# A minibinder against a Spirochaetota VOC domain-containing protein

## The starting design

The target was a VOC domain-containing protein from an unclassified Spirochaetota bacterium, possibly a single domain of the full protein. The binder was a minibinder of 90 residues.

Target sequence: MSERKIIQVGIVVSDLDRALKHYYELYGAGPWNIYTYGPPEMKNGTYRGKPSDWSALIGFTWLGDRQLEIIQPLKGPNIYYEFMEEKGEGLHHIKEWVDDPAATVEEYRRKGIQMIQSGEFDGSTFYYFDTEPFLGITVEITKSGGAKHRKPDRVYPES

Starting binder sequence: MIRIEGDRVELVFEMTDPDTGEEYEVTATLRAVGGTKPTEAQLEEIMAEAKKVPPGNVHTVIVEEAYRLGLDLMVLSVKPRPVAEVEAER

Modelled complex:
């Protein structure tokens, strides 16, 4: 039984390659594993209560036991485009591992907080909640474990 | 190999990239935080799981396995290096 942790910070950008270069050169964050999220690799995508084929180009790196995630939205609509239209690029969400995602979804629903985007990638299902109006940031969850650890489509910087 | 000095833990192990067959030496540096230290058996379990994935995903697996085991480990760094490069330096 583990203490609660924010395991990831997610950032939305308009150009992933440019952002990764800045994070690497200015902040020293990297190397980055890069994936395309979307069909056919992403399954069961939803957006605001409806099935959706949204997609995004996403880079991940670890700073210790905290993950940085940089997201360039591709096919919308999706919550990343909502964010960019309203606020531009920037800090979008925090992510936490939970033991029982279904229970967490129901708990938020009872509090009047809707699940606003979901999908399954690499064996893991992730859920975003409409918490930003109340918390100033979007909350994401997934269950730990179960990831298949798919080889990244590419790595930045290369070798 | 497991080396524990105070609250610091160093893991050094070899693995094979399951996609390419290339051999890597991985060095992972961790720090036990809080009052509970990992056992050697728990660290062996973490290394066993880490050996099953591509080298670039090893960091992720170490974080995931520490969480699954309920360990308060801060992962400081994870550095996979091809064995050919390590041997060339010697």
């Amino acid at each position: 039984m583990s203490e609660r942790k924010i395991i990831q910070v997610g950032i939305v950008v308009s150009d992933l390659d440019r952002a990764l270069k800045h994070y690497y050169e200015l902040y020293g964050a990297g190397p980055w594993n890069i994936y395309t999220y979307g069909p056919p690799e992403m399954k069961n995508g939803t957006y605001r209560g409806k099935p959706s084929d949204w997609s995004a180009l996403i880079g991940f790196t670890w700073l210790g036991d905290r993950q940085l995630e940089i997201i360039q939205p591709l096919k919308g609509p999706n919550i990343y485009y909502e964010f960019m239209e309203e606020k531009g690029e920037g800090l979008h969400h925090i992510k936490e591992w939970v033991d029982d995602p279904a229970a967490t979804v129901e708990e938020y629903r009872r509090k009047g907080i809707q699940m606003i985007q979901s999908g399954e990638f690499d064996g893991s299902t992730f859920y975003y909640f409409d918490t930003e109006p109340f918390l100033g940031i979007t909350v994401e969850i997934t269950k730990s474990g179960g990831a298949k650890h798919r080889k990244p489509d590419r790595v930045y910087p290369e070798s | 190999m497991i080396r524990i000095e105070g609250d610091r833990v160093e893991l050094v192990f070899e693995m094979t990239d399951p996609d390419t067959g290339e051999e890597y030496e991985v060095t992972a540096t961790l720090r036990a935080v809080g009052g509970t230290k990992p056992t050697e058996a728990q660290l062996e379990e973490i290394m066993a799981e880490a050996k099953k994935v591509p080298p670039g995903n090893v960091h992720t697996v170490i974080v995931e396995e520490a969480y699954r085991l309920g360990l308060d480990l801060m992962v400081l760094s994870v550095k996979p290096r091809p064995v050919a490069e390590v041997e060339a330096e010697r």

No binding was measured; all structures and outcomes here came from computational prediction.

The binder met the target mainly through its second helix. At one end, the backbone of Gly56 and the side chain of Asn57 hydrogen-bonded to target Asn33. In the middle, His59, Thr60, Val63 and Glu64 lay across the target's strand residues Trp62 and Trp97. Further along, Tyr67 reached target Ser2, Trp97 and Ser144. Binder residues Val53, Asn57, Thr60, Val61 and Glu64 gathered around His149 in a target loop, while the binder's loop residues Asp19 and Pro54 touched target Lys151.

Each step tested one mutation against the working design, meaning the best design up to that point.

## Step 1: Tyr67 to His

Mutating Tyr67 to His reduced predicted target engagement. Tyrosine had rested against target Ser2, Trp97 and Ser144, with a hydrogen bond to Ser2 involving the backbone. Histidine kept only the Trp97 contact, probably because its smaller ring could not span the site.

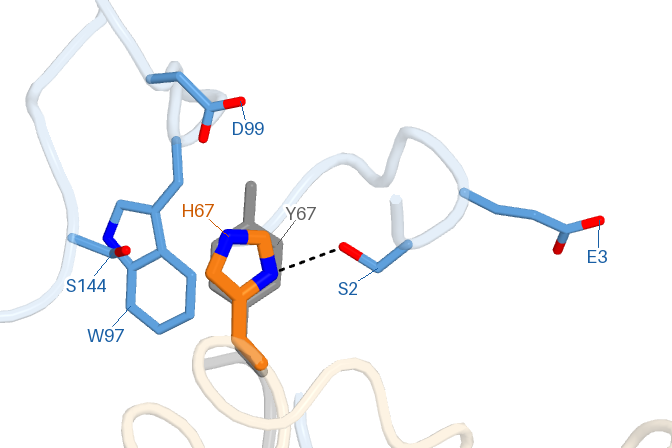
Tyr67 to His near target Ser2, Trp97 and Ser144, with the old side chain in gray, the new one in orange and target residues in blue. Dashes in these pictures mark polar contacts in a single prediction; the discussion ignores those that don't recur across predictions.

## Step 2: Tyr67 to Asp

Given aspartate in place of Tyr67, the model expected diminished binding. This residue also touched target Trp97 but neither serine, and a new contact between binder Glu64 and target His149 did not compensate. A short, charged side chain offers little surface to a tryptophan ring.

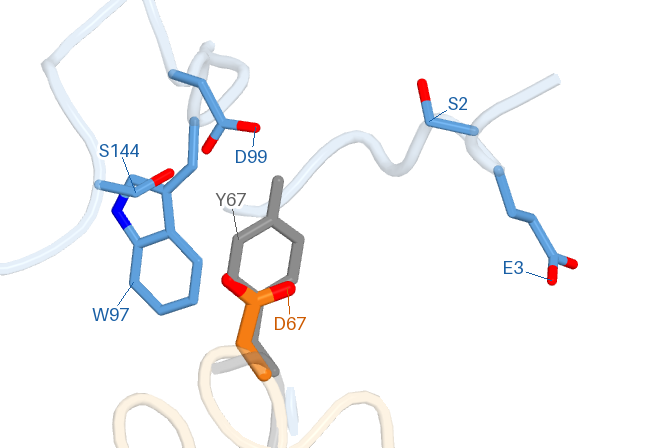
Tyr67 to Asp near target Ser2, Trp97 and Ser144.

## Step 3: Val61 to Gln

Changing Val61 to Gln left the binder's predicted hold looser. Valine had supplied a compact nonpolar surface to target His149. The longer, polar glutamine may have suited that spot less well, but the variant could not be placed reliably on the target.

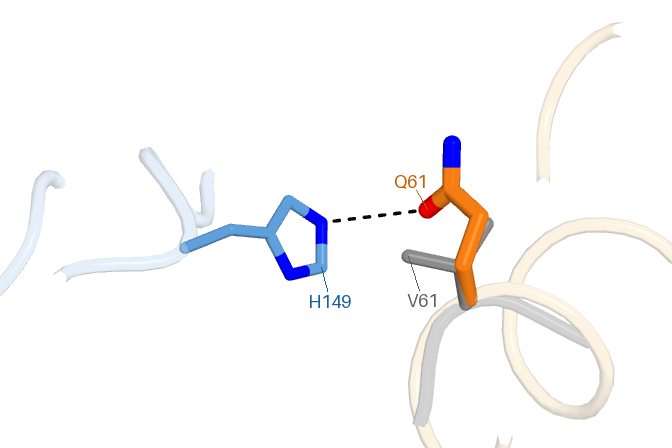
Val61 to Gln beside target His149.

## Step 4: Tyr67 to Thr

The effect of Tyr67 to Thr was a sharp fall in predicted engagement. No dependable binding arrangement emerged. Loss of the ring that bridged target Ser2, Trp97 and Ser144 probably contributed, though the contacts did not explain why threonine fared worse than histidine or aspartate.

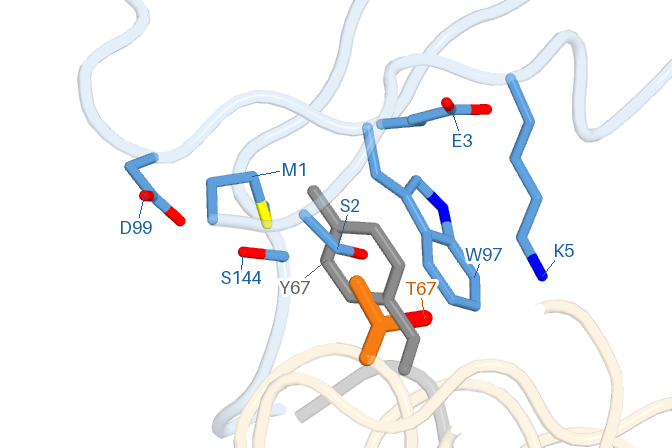
Tyr67 to Thr near target Ser2, Trp97 and Ser144.

## Step 5: Glu64 to Gln

With Glu64 changed to Gln, expected binding was greatly diminished. Glutamate had lain along target Trp97 and hydrogen-bonded to target His149, whereas the variant's position was uncertain. Glutamine has nearly the same shape but no charge, suggesting that the carboxylate itself mattered.

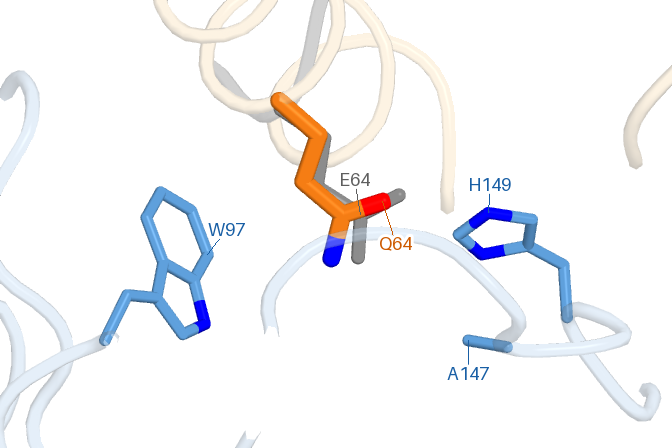
Glu64 to Gln, with the variant superimposed on the earlier design's pose, near target Trp97 and His149.

## Step 6: Tyr67 to Gln

Replacing Tyr67 with Gln left the modelled hold much looser, and the binder found no convincing placement. Glutamine is fairly long and can form hydrogen bonds, but it lacks the broad, rigid ring that had covered target Trp97 and the nearby serines.

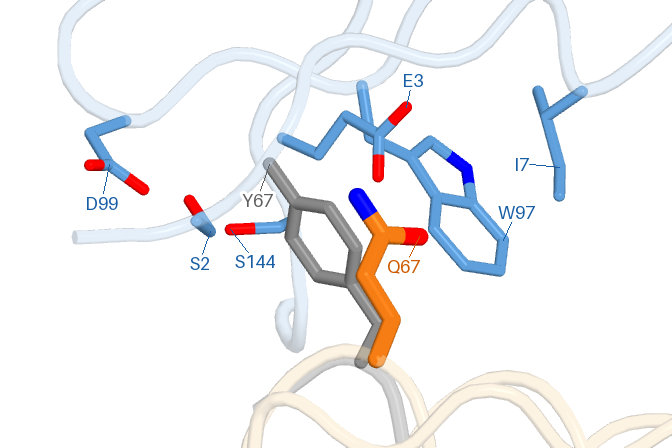
Tyr67 to Gln near target Ser2, Trp97 and Ser144.

## Step 7: Arg68 to Glu

Mutating Arg68 to Glu improved predicted engagement. Arginine, on the second helix, had made no consistent contact with the target. Glutamate formed a hydrogen bond to Ser144 in a target loop. Carboxylates are good acceptors, and this one plausibly gave that end of the helix an extra anchor.

The variant became the working design. In its model, binder Asn57 hydrogen-bonded to target Tyr35 rather than Asn33.

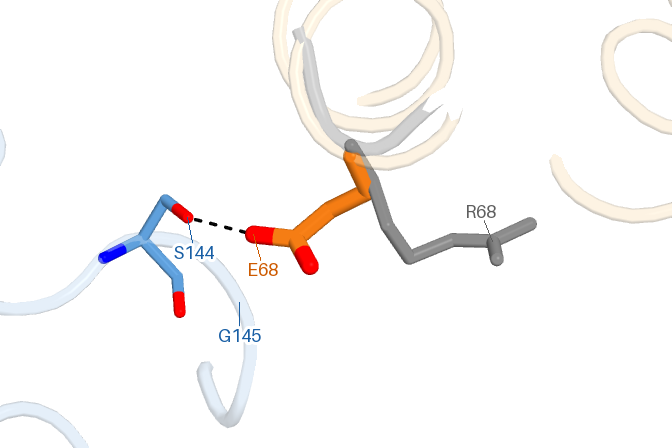
Arg68 to Glu beside target Ser144 and Gly145.

## Step 8: Asn57 to Ser

Given serine in place of Asn57, the model expected far weaker binding. Serine still touched target His149 but lost the hydrogen bond to target Tyr35, perhaps for lack of reach. The backbone bond from binder Gly56 to target Asn33 also disappeared. Binder Thr60 gained contact with His149, but binder Asp72 came near the like charge of target Asp65.

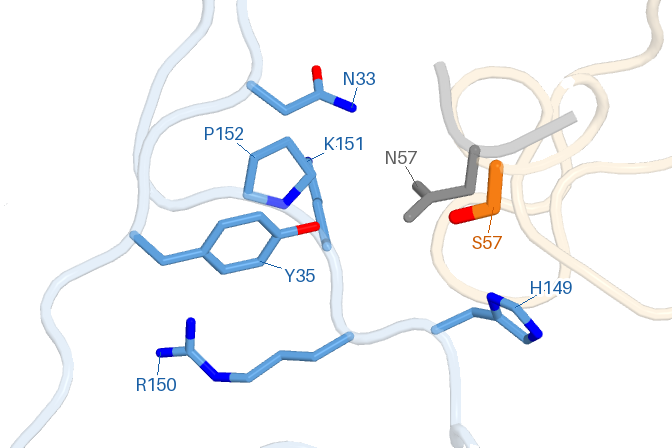
Asn57 to Ser near target Asn33, Tyr35 and His149.

## Step 9: Val63 to His

The Val63 to His mutation greatly loosened the predicted hold. Valine had nestled among target Trp62, Asp65 and Trp97. Histidine kept these neighbours, reached target Ile7 and hydrogen-bonded to Asp65, so the contacts alone did not account for the result. A larger, polar ring may have been costly to bury between the tryptophans.

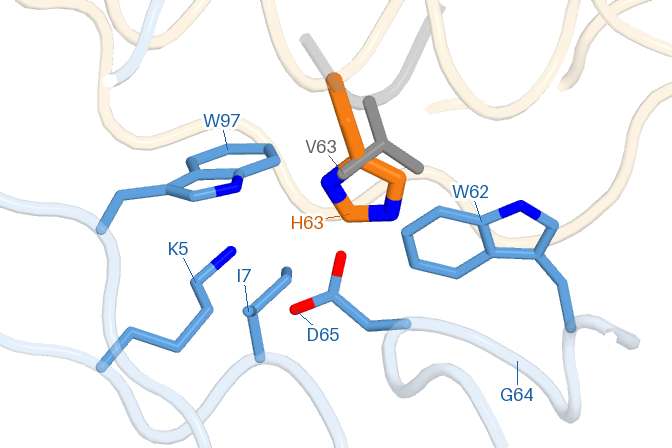
Val63 to His among target Ile7, Trp62, Asp65 and Trp97.

## Step 10: Glu64 to Ala

Predicted engagement dropped steeply when Glu64 became Ala, and the model could not settle on a bound arrangement. A methyl group can neither hydrogen-bond to target His149 nor offer much surface to target Trp97. Like the glutamine result, this pointed to a need for the carboxylate.

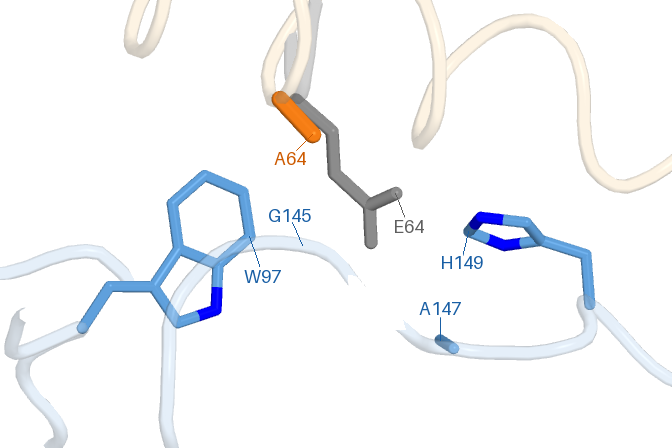
Glu64 to Ala near target Trp97 and His149.

## Step 11: His59 to Arg

With His59 changed to Arg, expected binding was much diminished. Both residues leaned on target Trp62, but arginine hydrogen-bonded to that residue's backbone instead of the backbone of target Gly64.

Distant contacts changed too. Binder Glu64 gained a bond to the backbone of target Gly145, and binder Asp72 formed a salt bridge with target Lys5 while approaching the like-charged target Asp65. Binder Tyr67 and Glu68 lost their interactions with target Ser144. The longer side chain may have shifted the seating of the helix.

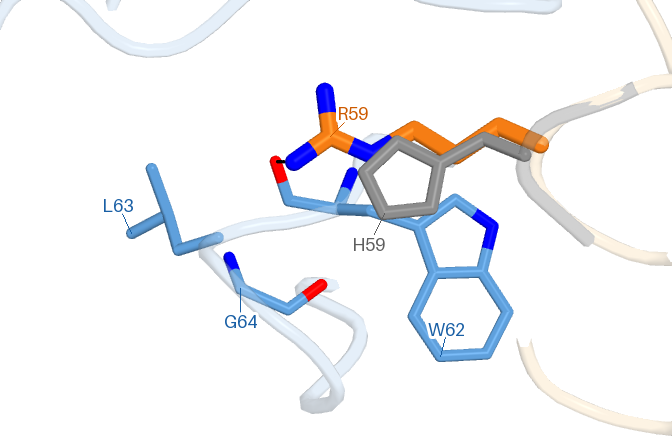
His59 to Arg beside target Trp62, Leu63 and Gly64.

## Step 12: Thr60 to Val

Exchanging Thr60 for Val left the predicted hold far looser, with no trustworthy placement. Threonine had both touched and hydrogen-bonded to target Trp62. Valine is similar in shape but has a methyl in place of the hydroxyl, so losing that bond was a likely cause.

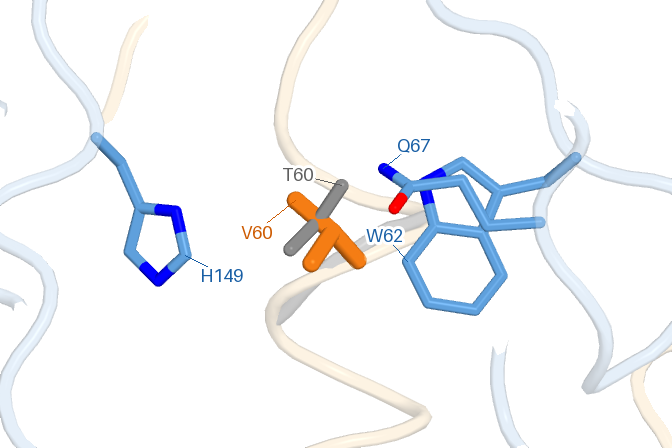
Thr60 to Val near target Trp62, Gln67 and His149.

## Step 13: Gly56 to Ala

Mutating Gly56 to Ala greatly improved predicted engagement. Alanine retained the backbone hydrogen bond to target Asn33 and added contact with target Pro152. Elsewhere, Val75 in the binder's fourth strand gained a backbone hydrogen bond to target Asp65.

The new methyl probably filled a small gap against the nonpolar proline ring. Alanine also favors helices more than glycine does, which may have steadied the binding surface. This variant, which also carried Glu68, became the working design.

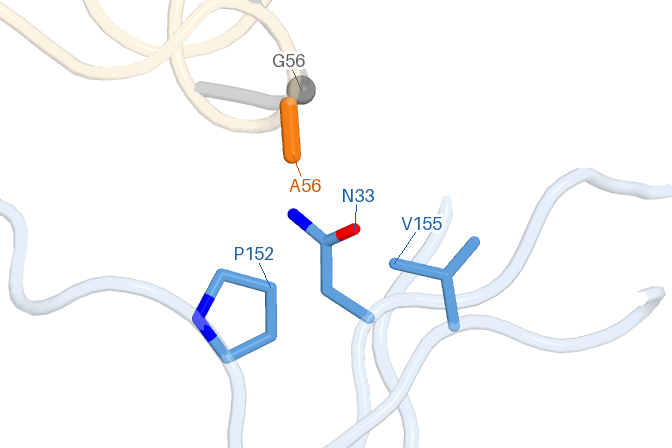
Gly56 to Ala near target Asn33, Pro152 and Val155.

## Step 14: Val75 to Ile

Given isoleucine in place of Val75, the model expected diminished binding. Isoleucine touched target Gly64 as well as Asp65, but the backbone hydrogen bonding to Asp65 was lost. Its extra carbon may have held the strand too far away. A new bond from binder Asn57 to the backbone of target Arg150 did not offset the loss.

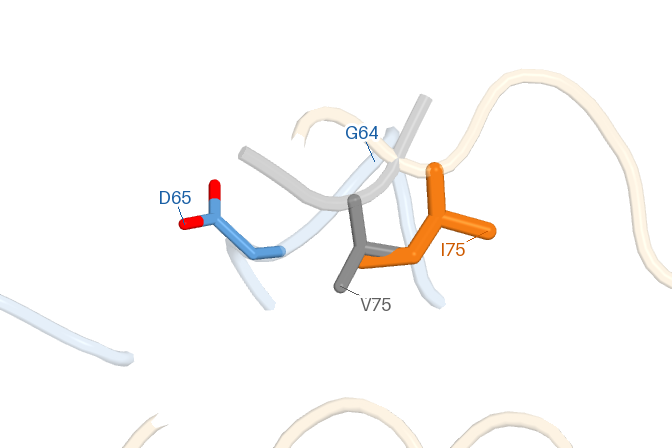
Val75 to Ile beside target Gly64 and Asp65.

## Step 15: Asn57 to Lys

Changing Asn57 to Lys made the modelled hold much looser and left the binder's position unresolved. Asparagine had bonded to target Tyr35 while resting against target His149. Lysine's length and positive charge may both have been unsuitable beside a target loop bearing Arg150 and Lys151.

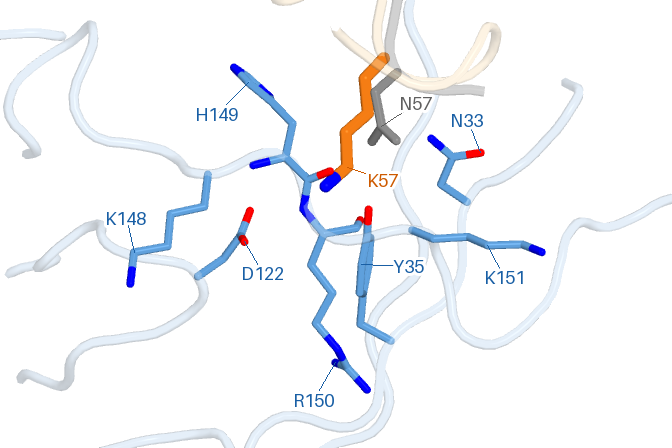
Asn57 to Lys, with the variant superimposed on the earlier design's pose, near target Tyr35, His149, Arg150 and Lys151.

## Step 16: Glu64 to Asp

The effect of Glu64 to Asp was a large reduction in predicted engagement. Aspartate preserved the charge and the contact with target Trp97, but not the hydrogen bond to target His149. Binder Glu68 also fitted less closely against target Ser144, although binder Asp19 gained a salt bridge to target Lys151. Together with the glutamine and alanine variants, this suggested that position 64 needed both charge and reach.

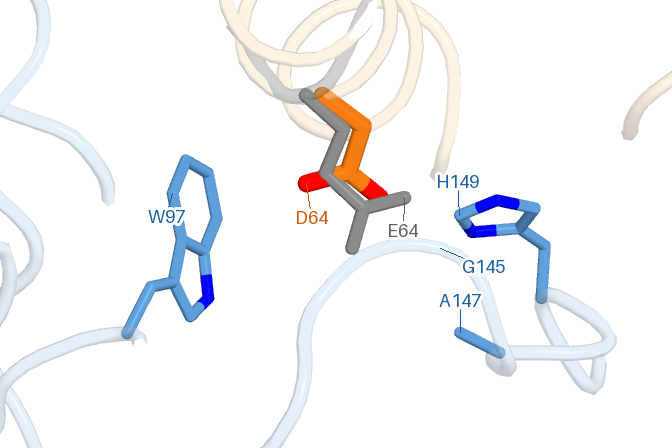
Glu64 to Asp near target Trp97 and His149.

## Step 17: Asn57 to Gln

With Asn57 changed to Gln, expected binding was far weaker. Glutamine kept the interactions with target Tyr35 and His149 and added a bond to the backbone of target Arg150, while binder Glu64 gained contact with His149. However, binder Val75 lost its backbone bonding to target Asp65, and binder Glu68 no longer nestled against target Ser144.

The longer amide may have satisfied its neighbours by displacing the rest of the binder. With serine and lysine also disfavored, asparagine appeared to have the length and chemistry this site preferred.

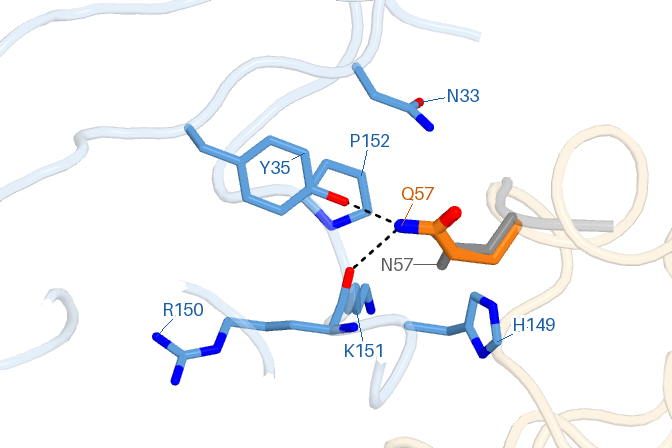
Asn57 to Gln near target Tyr35, His149 and Arg150.

## Step 18: Tyr67 to Val

Replacing Tyr67 with Val loosened the predicted hold. Valine touched target Trp97 but neither Ser2 nor Ser144. Binder Glu64 gained contact with target His149, while binder Glu68 fitted less closely against Ser144. A nonpolar side chain alone was apparently insufficient without tyrosine's span.

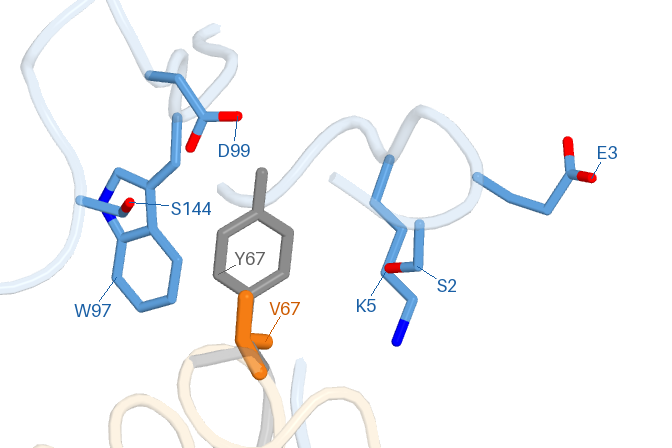
Tyr67 to Val near target Ser2, Trp97 and Ser144.

## The final design

The best design carried Arg68 to Glu and Gly56 to Ala. Its predicted binding was far better than that of the starting design, and its interface was modelled with confidence.

Final binder sequence: MIRIEGDRVELVFEMTDPDTGEEYEVTATLRAVGGTKPTEAQLEEIMAEAKKVPPANVHTVIVEEAYELGLDLMVLSVKPRPVAEVEAER

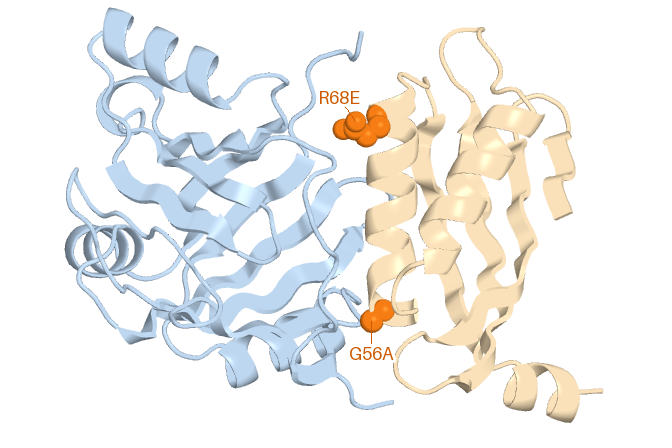
The whole final complex, with the target in pale blue, the binder in pale orange and the side chains that differ from the start as orange spheres.

## What this target wants from a binder

The predictions favored a helix laid across target Trp62 and Trp97, next to target His149. At its centre, they favored binder His59 for the target's Gly64 backbone, the Thr60 hydroxyl for Trp62, and small nonpolar valines at positions 61 and 63. Position 64 called for the full-length carboxylate of glutamate to reach His149.

At one end, the preferred binder residues were Ala56, against target Pro152, and Asn57, bonded to target Tyr35. At the other, they were the large aromatic Tyr67, spanning target Ser2, Trp97 and Ser144, and Glu68 as a partner for Ser144. Outside the helix, binder Val75 allowed backbone bonding to target Asp65. The binder's loop contacts at Asp19, Val53 and Pro54 were never varied.

The predictions argued against shrinking Tyr67, shortening or neutralizing Glu64, removing the Thr60 hydroxyl, changing the length of Asn57, or enlarging positions 59, 61, 63 and 75. Extra local contacts did not ensure stronger predicted binding. Both gains came where a position had offered the target no steady side-chain contact, and the new residue supplied one while the central anchors stayed in place.